# Side-chain swaps in a minibinder against an SRPBCC family protein

The target was an SRPBCC family protein from Ktedonobacterales, or possibly one domain of it. Its binding site lay mostly on β-strands, with adjoining loops, and mixed aromatic and aliphatic side chains with several threonines and an arginine.

Target sequence: MSTFVAQRITRAHTIQLPGTLEKVFPLFEPLGEKLWAEGWDPTMLYPSSGLTQAGAVFTTQHPDTKIWTTIVYEKAQAHATYFNVLPHSHTSWINVRCERSGAQESQAHITYTLTALTPLGNDYLATFTQEYYQGYIDSWQSSISRYLLHGQTPSH

The binder was a helical protein of 66 residues that met this surface mainly through helices 2 and 3.

Starting binder sequence: MLTPEEARERFRRLPPPQQMNVRYLLRIIRETKSPLAVESAREAIGYILGGDPGVLRDLEAAAEEQ

The predicted pose of the binder on its target:
């Protein structure tokens, strides 16, 4: 009998963004990510207002349908935590903290913790290397910077 | 702190897709032998229902009525 032993990994990366903290942090809210994240088109399920707050629920459809829960939303501390379950694969915990790093510059510290629920989830986690993660989050820096400096927003 | 009745009420208030995810996670807890997967599933249910993971046990009992 094969024995499933779930793995858990944590990846962290910090990016630099050309904006004040109050311009940068809202871009990590689900509706804020529409301004820069290609393919990101969330549907806000709870509260009906679409307000980002602890306990808020939203969905995304691509590439897989995911149901997200906002665990922490602390605007004054520029801190948010989002969580989802991908059935038959893994759980994801995503932490965002932003801090001022200059007059018109902020840092975003992005941390992903993934835990497998199945052998398929373990296979996915094995592909989620630090090098892959850094490239992925660096692409956020590029897209957010394009928005902040040039007003460029993906089609959707 | 969370009674079984309170846990049932929180579950019922979830959007239907989240109710399905909670049921899936409860199945994981019952069927898998991996301690970390069980731990993660329990943590996930706690996050989904807006509770401290420490109250999860009462919630699991309430959700099993489904």
């Amino acid at each position: 009998m094969s024995t499933f032993v779930a793995q858990r990994i944590t990846r962290a990366h910090t990016i630099q963004l050309p904006g004040t903290l109050e311009k940068v942090f809202p871009l990590f809210e689900p509706l804020g990510e529409k301004l820069w994240a290609e393919g990101w088109d969330p549907t806000m399920l709870y509260p009906s207002s679409g307000l980002t707050q602890a306990g808020a629920v939203f969905t995304t459809q691509h590439p897989d349908t995911k149901i997200w829960t906002t665990i922490v939303y602390e605007k004054a501390q520029a801190h948010a935590t989002y969580f989802n379950v991908l059935p038959h694969s893994h759980t994801s915990w995503i932490n965002v903290r932003c801090e001022r790093s200059g007059a018109q510059e902020s840092q975003a510290h992005i941390t992903y913790t993934l835990t497998a629920l199945t052998p398929l989830g373990n296979d996915y986690l094995a592909t989620f290397t630090q090098e892959y993660y850094q490239g992925y989050i660096d692409s956020w820096q590029s897209s957010i910077s394009r928005y902040l400096l040039h007003g460029q927003t993906p089609s959707h | 702190m969370l009674t079984p009745e309170e846990a049932r009420e929180r579950f019922r208030r979830l959007p239907p897709p989240q109710q399905m995810n909670v049921r899936y996670l409860l199945r994981i807890i019952r069927e898998t032998k991996s301690p970390l997967a069980v731990e993660s599933a329990r943590e996930a249910i706690g996050y989904i229902l807006g509770g401290d993971p420490g109250v999860l046990r009462d919630l699991e009992a309430a959700a099993e009525e489904q």

All structures and effects of swaps were inferred by computation, not measured. Each variant was made from the current lead, initially the starting design.

## 1. L36H

Binder L36, in helix 3, lay against target A6, Q7, R8 and T115. Compared with the current lead, L36H was predicted to reduce affinity sharply. The variant could not be placed reliably on the target, perhaps because a polar ring fitted poorly where leucine had been.

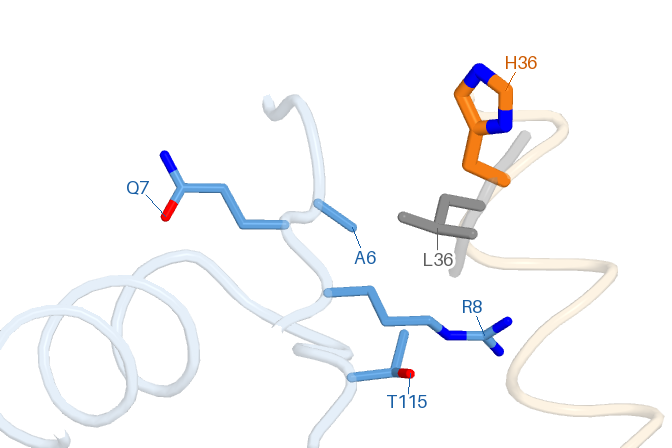
L36H laid onto the earlier pose, with the old side chain gray, the new one orange and target A6, Q7, R8 and T115 blue. These views use one predicted model apiece and draw its polar contacts as dashes; only those that persist from model to model count as bonds in the text.

## 2. S40H

Binder S40, in helix 3, hydrogen-bonded to target T91 and touched T115. If tested, S40H would be expected to fall far behind the current lead. No dependable complex emerged. Histidine was probably too large to reproduce serine's close hydrogen bond.

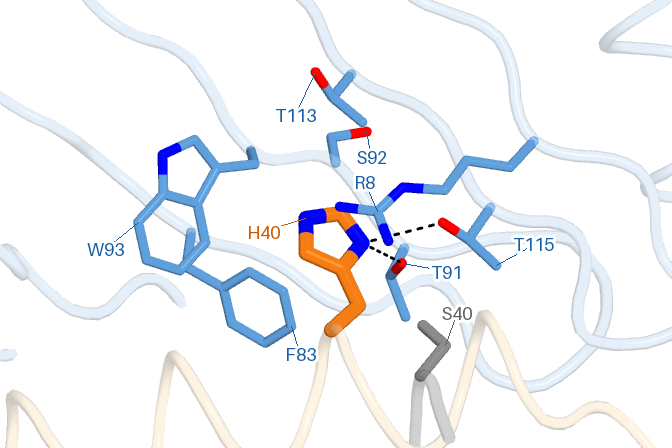
S40H among target residues including F83, T91, W93 and T115.

## 3. Q18A

Binder Q18, in helix 2, contacted target I67 and hydrogen-bonded to T69. The predicted consequence of Q18A was greatly weakened binding. The binder's position became uncertain, plausibly because alanine offered neither the reach nor the hydrogen bond of glutamine.

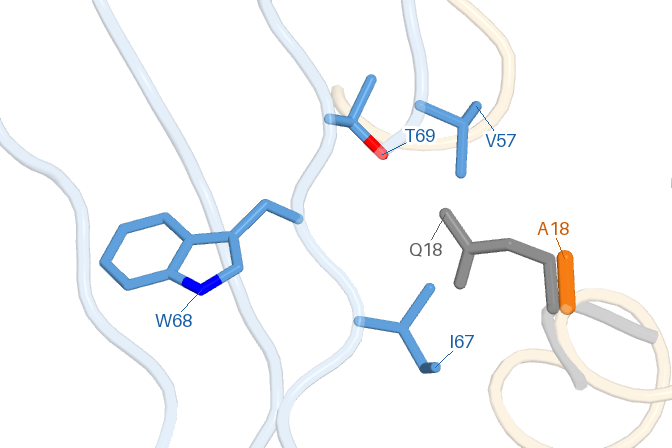
Q18A laid onto the earlier pose, beside target V57, I67, W68 and T69.

## 4. S40F

S40F replaced the binder serine that met target T91 and T115. There was reason to expect much weaker binding from this swap. Modelling gave no trustworthy arrangement. As with histidine, a ring displaced the hydroxyl, suggesting that this spot needed a small hydrogen-bonding residue.

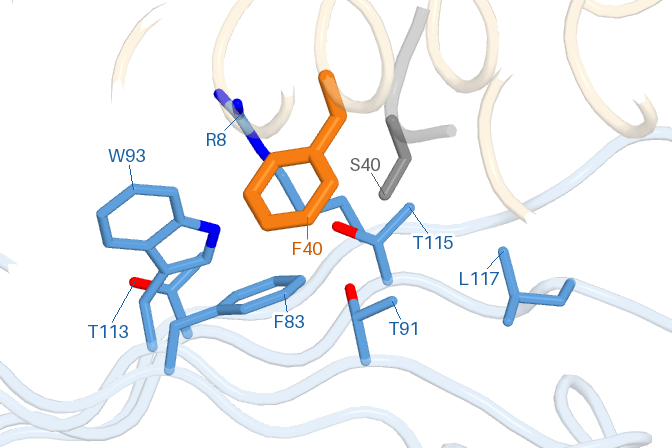
S40F among target residues including F83, T91, T115 and L117.

## 5. N21D and E43A

Binder N21, in helix 2, grazed target I67, V85 and P87, while binder E43, in helix 3, formed a salt bridge with target R8. Together, N21D and E43A were predicted to lower affinity far below that of the current lead. The new contacts could not be established. Losing the salt bridge or placing a charge beside nonpolar residues could each have been responsible.

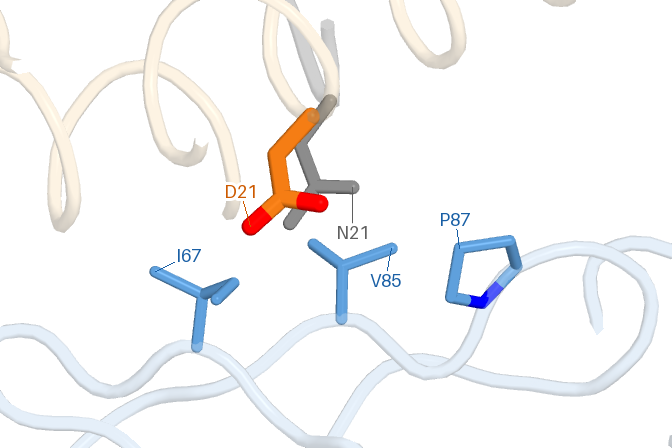
N21D laid onto the earlier pose, near target I67, V85 and P87.

## 6. L36K

L36K exchanged the binder leucine adjoining target A6, Q7, R8 and T115 for lysine. In a test, it would be expected to trail the current lead widely. No binding mode stood out. Repulsion from target R8 may have contributed, although the histidine result suggested that losing leucine's nonpolar shape also mattered.

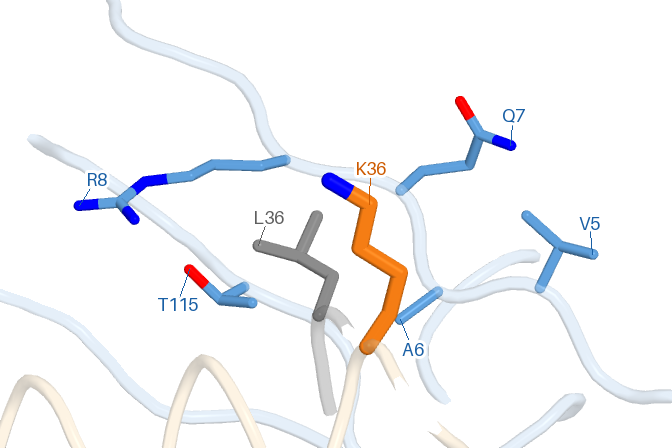
L36K beside target V5, A6, Q7, R8 and T115.

## 7. N21H and S34E

Binder N21 only brushed target I67, V85 and P87. Binder S34, in a loop, touched target F4 and hydrogen-bonded to the A6 backbone. The computed consequence of N21H with S34E was greatly strengthened binding, and this variant became the current lead.

The binder shifted on the site. Its H21 rested against target I67, W68, T69 and F83 and hydrogen-bonded to T69. Its E34 kept the backbone bond and lay along target F4, V5 and A6. Binder P15 moved from target L45 to Y46, binder P17 gained both of those residues, and binder P17 and Q18 left target I67.

Histidine can pair a flat packing surface with a hydrogen bond, which plausibly suited a threonine surrounded by nonpolar groups, while glutamate reached farther along the target loop. Neither swap could be credited alone.

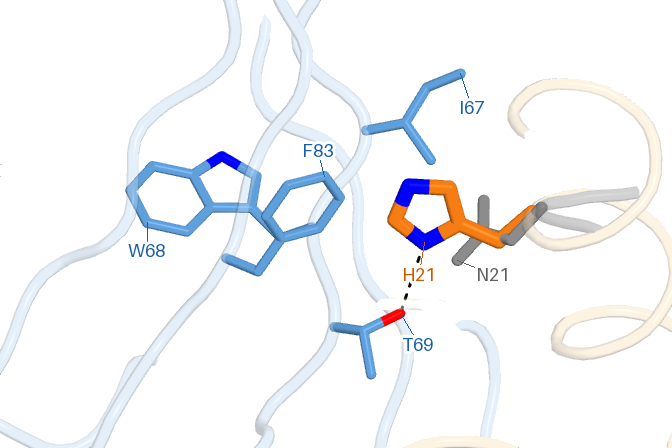
N21H with the old binder laid onto the new pose, beside target I67, W68, T69 and F83.

## 8. L36G

Binder L36 now leaned on target R8 and hydrogen-bonded to it through its own backbone. Modelling gave reason to expect that L36G made binding much weaker. The variant had no well-defined placement. Glycine could in principle keep a backbone bond, so lost packing or a less stable helix seemed the likelier cause.

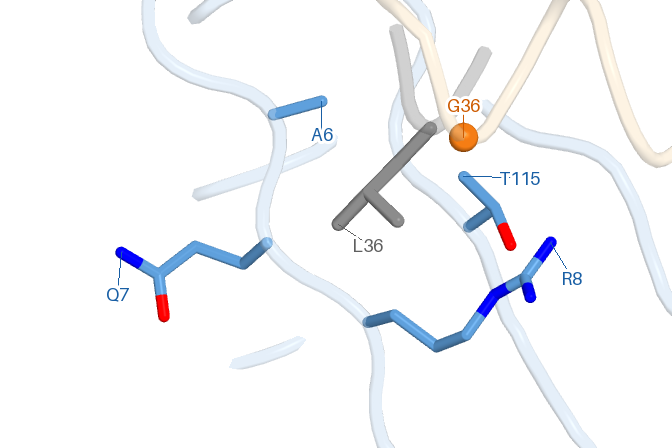
L36G beside target A6, Q7, R8 and T115.

## 9. E34M

Binder E34 touched target F4, V5 and A6 and hydrogen-bonded to the A6 backbone. Relative to the current lead, E34M was predicted to reduce affinity greatly. No reliable interface was found. Methionine has similar length, suggesting that glutamate's polar end mattered.

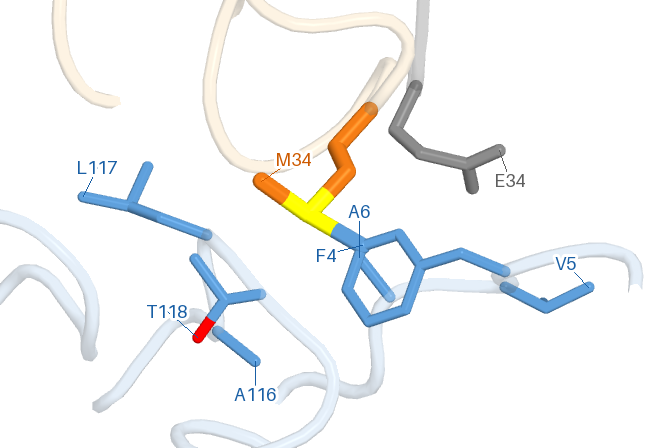
E34M near target residues including F4, V5, A6 and L117.

## 10. P15A

Binder P15, in the loop before helix 2, contacted target Y46. If tested, P15A would be expected to come out ahead of the current lead, and it was carried forward. A15 kept that contact, and binder Q18 gained one with target V57. Removing proline's ring may have let the start of the helix settle more favorably.

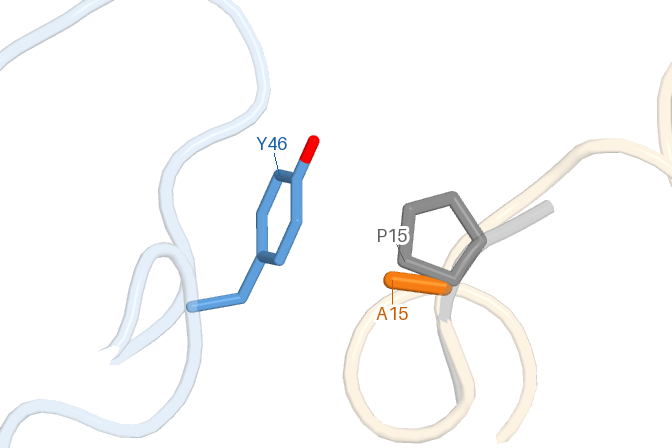
P15A next to target Y46.

## 11. R57E

Binder R57, in helix 4, had no persistent contact with the target. The predicted consequence of R57E was strengthened binding, and the swap joined the current lead. E57 likewise stayed off the interface, so contacts did not explain the gain.

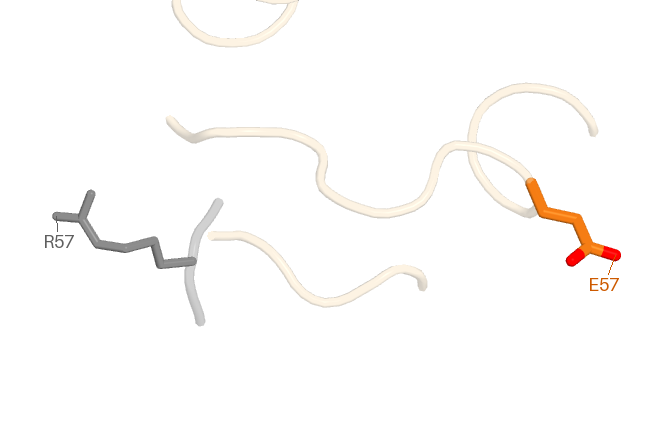
R57E with the old binder laid onto the new pose and no target residue close enough to draw.

## 12. E43F

Binder E43 by now rested against target W93. There was reason to expect that E43F made binding far weaker. The model could not position the variant with confidence. Despite the aromatic neighbor, a rigid, uncharged ring may have fitted less well than flexible glutamate.

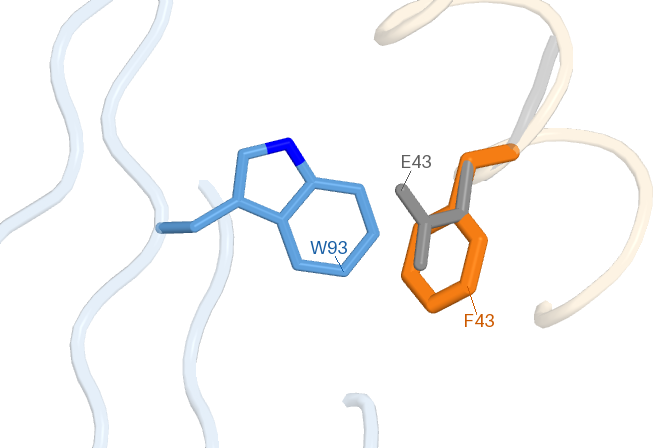
E43F laid onto the earlier pose, next to target W93.

## 13. P17M

Binder P17, early in helix 2, nestled against target L45, Y46 and V57. P17M was predicted to cut affinity steeply relative to the current lead. The resulting interface was unresolved. Proline's compact ring may both have fitted this patch and helped start the helix.

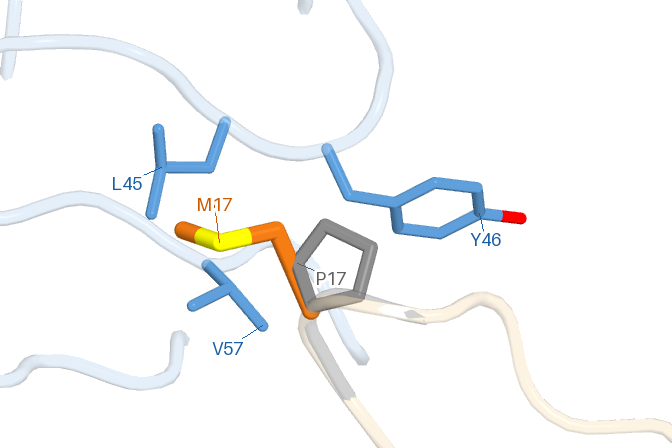
P17M laid onto the earlier pose, beside target L45, Y46 and V57.

## 14. E34D and L36E

Binder E34 ran along target F4, V5 and A6, and binder L36 met target R8. A test of E34D with L36E would be expected to put it far behind the current lead. No convincing complex was obtained. Aspartate may have been too short, or glutamate a poor substitute for leucine, but the effects were not separated.

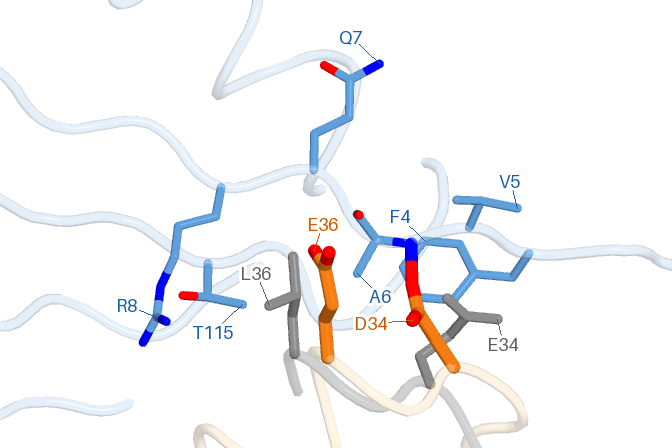
E34D and L36E beside target F4, V5, A6, Q7, R8 and T115.

## 15. L36D

L36D put aspartate in place of the binder leucine that contacted target R8. The modelled consequence was severely weakened binding. The placement was too uncertain to assign contacts. A possible salt bridge apparently could not replace leucine's nonpolar bulk and helix preference, consistent with the other swaps here.

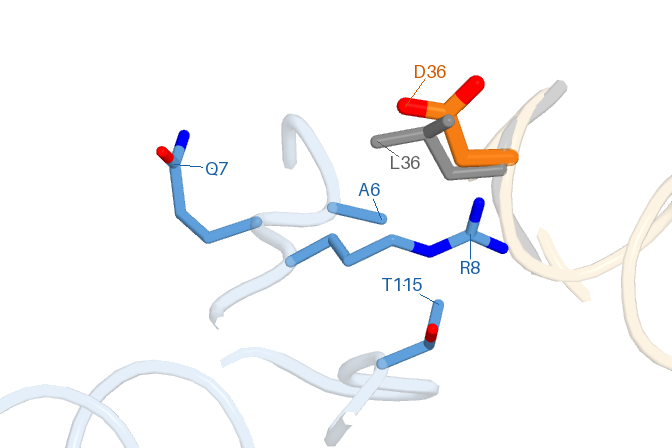
L36D laid onto the earlier pose, beside target A6, Q7, R8 and T115.

## 16. Q18M and Y24H

Binder Q18 touched target Y46 and V57 and hydrogen-bonded to the G55 backbone. Binder Y24, also in helix 2, covered target I67, V85 and P87. There was reason to expect much weaker binding from Q18M with Y24H. The binder found no clear position. Loss of either the amide's hydrogen bond or the larger ring's packing could have accounted for this.

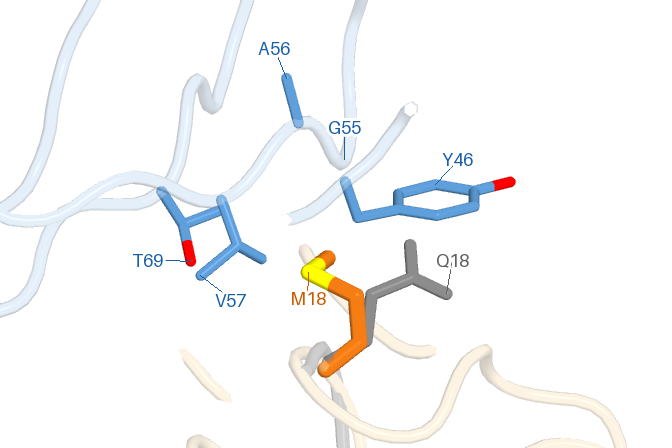
Q18M laid onto the earlier pose, near target Y46, G55, A56, V57 and T69.

## 17. T32S

Binder T32, in a loop, made no lasting target contact. Compared with the current lead, T32S was predicted to roughly preserve affinity, and it was not adopted. S32 made no lasting contact either, so the missing methyl group probably mattered little.

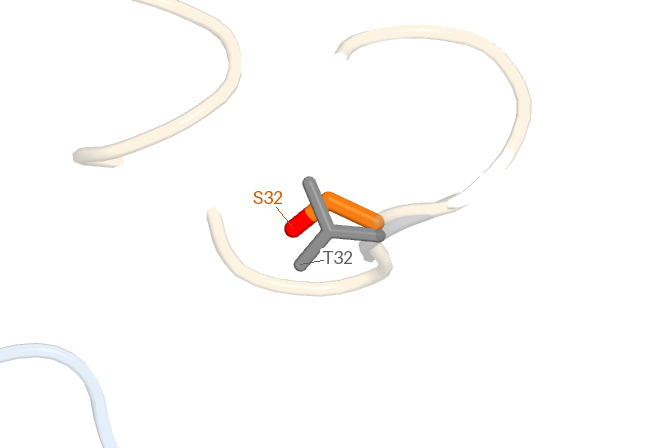
T32S, with no target residue close enough to draw.

## The final design and what the target favored

The best design was variant 11, carrying P15A, N21H, S34E and R57E. It was predicted to bind far better than the starting design, through a confidently modelled interface.

Final binder sequence: MLTPEEARERFRRLAPPQQMHVRYLLRIIRETKEPLAVESAREAIGYILGGDPGVLEDLEAAAEEQ

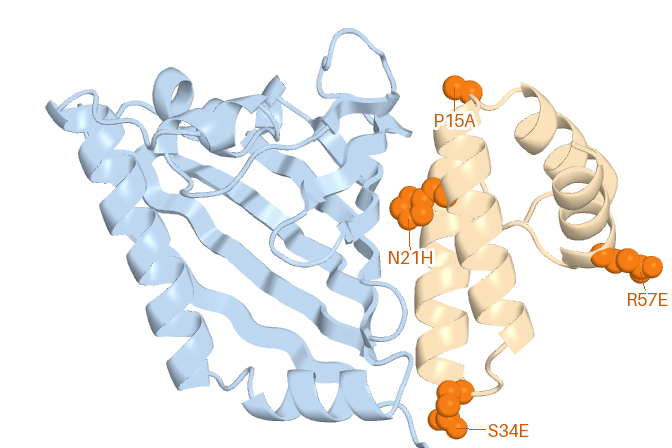
The final complex, with the target pale blue, the binder pale orange and side chains that differ from the start as orange spheres.

Along binder helix 2, the predictions favored a compact proline at 17 against target L45, Y46 and V57, and a hydrogen-bonding glutamine at 18, with alanine preferred to proline just before the helix at 15. They favored histidine at 21, bonded to target T69, together with glutamate at 34 along the target's F4 to A6 loop. Binder M20, Y24, L25 and I28 covered nonpolar surface, though none was varied alone.

In binder helix 3, they favored leucine at 36 beside target R8, a small serine at 40 bonded to target T91 and W93, and glutamate over phenylalanine at 43. Binder E39 formed a salt bridge with target R8, and binder A44 and Y47 lay against target W93, but these were never swapped. Away from the interface, glutamate was preferred to arginine at binder position 57 for reasons that remained unclear.

The predictions argued against rings at binder position 40, charged residues, histidine or glycine at 36, alanine at 18, and methionine at 17 or 34.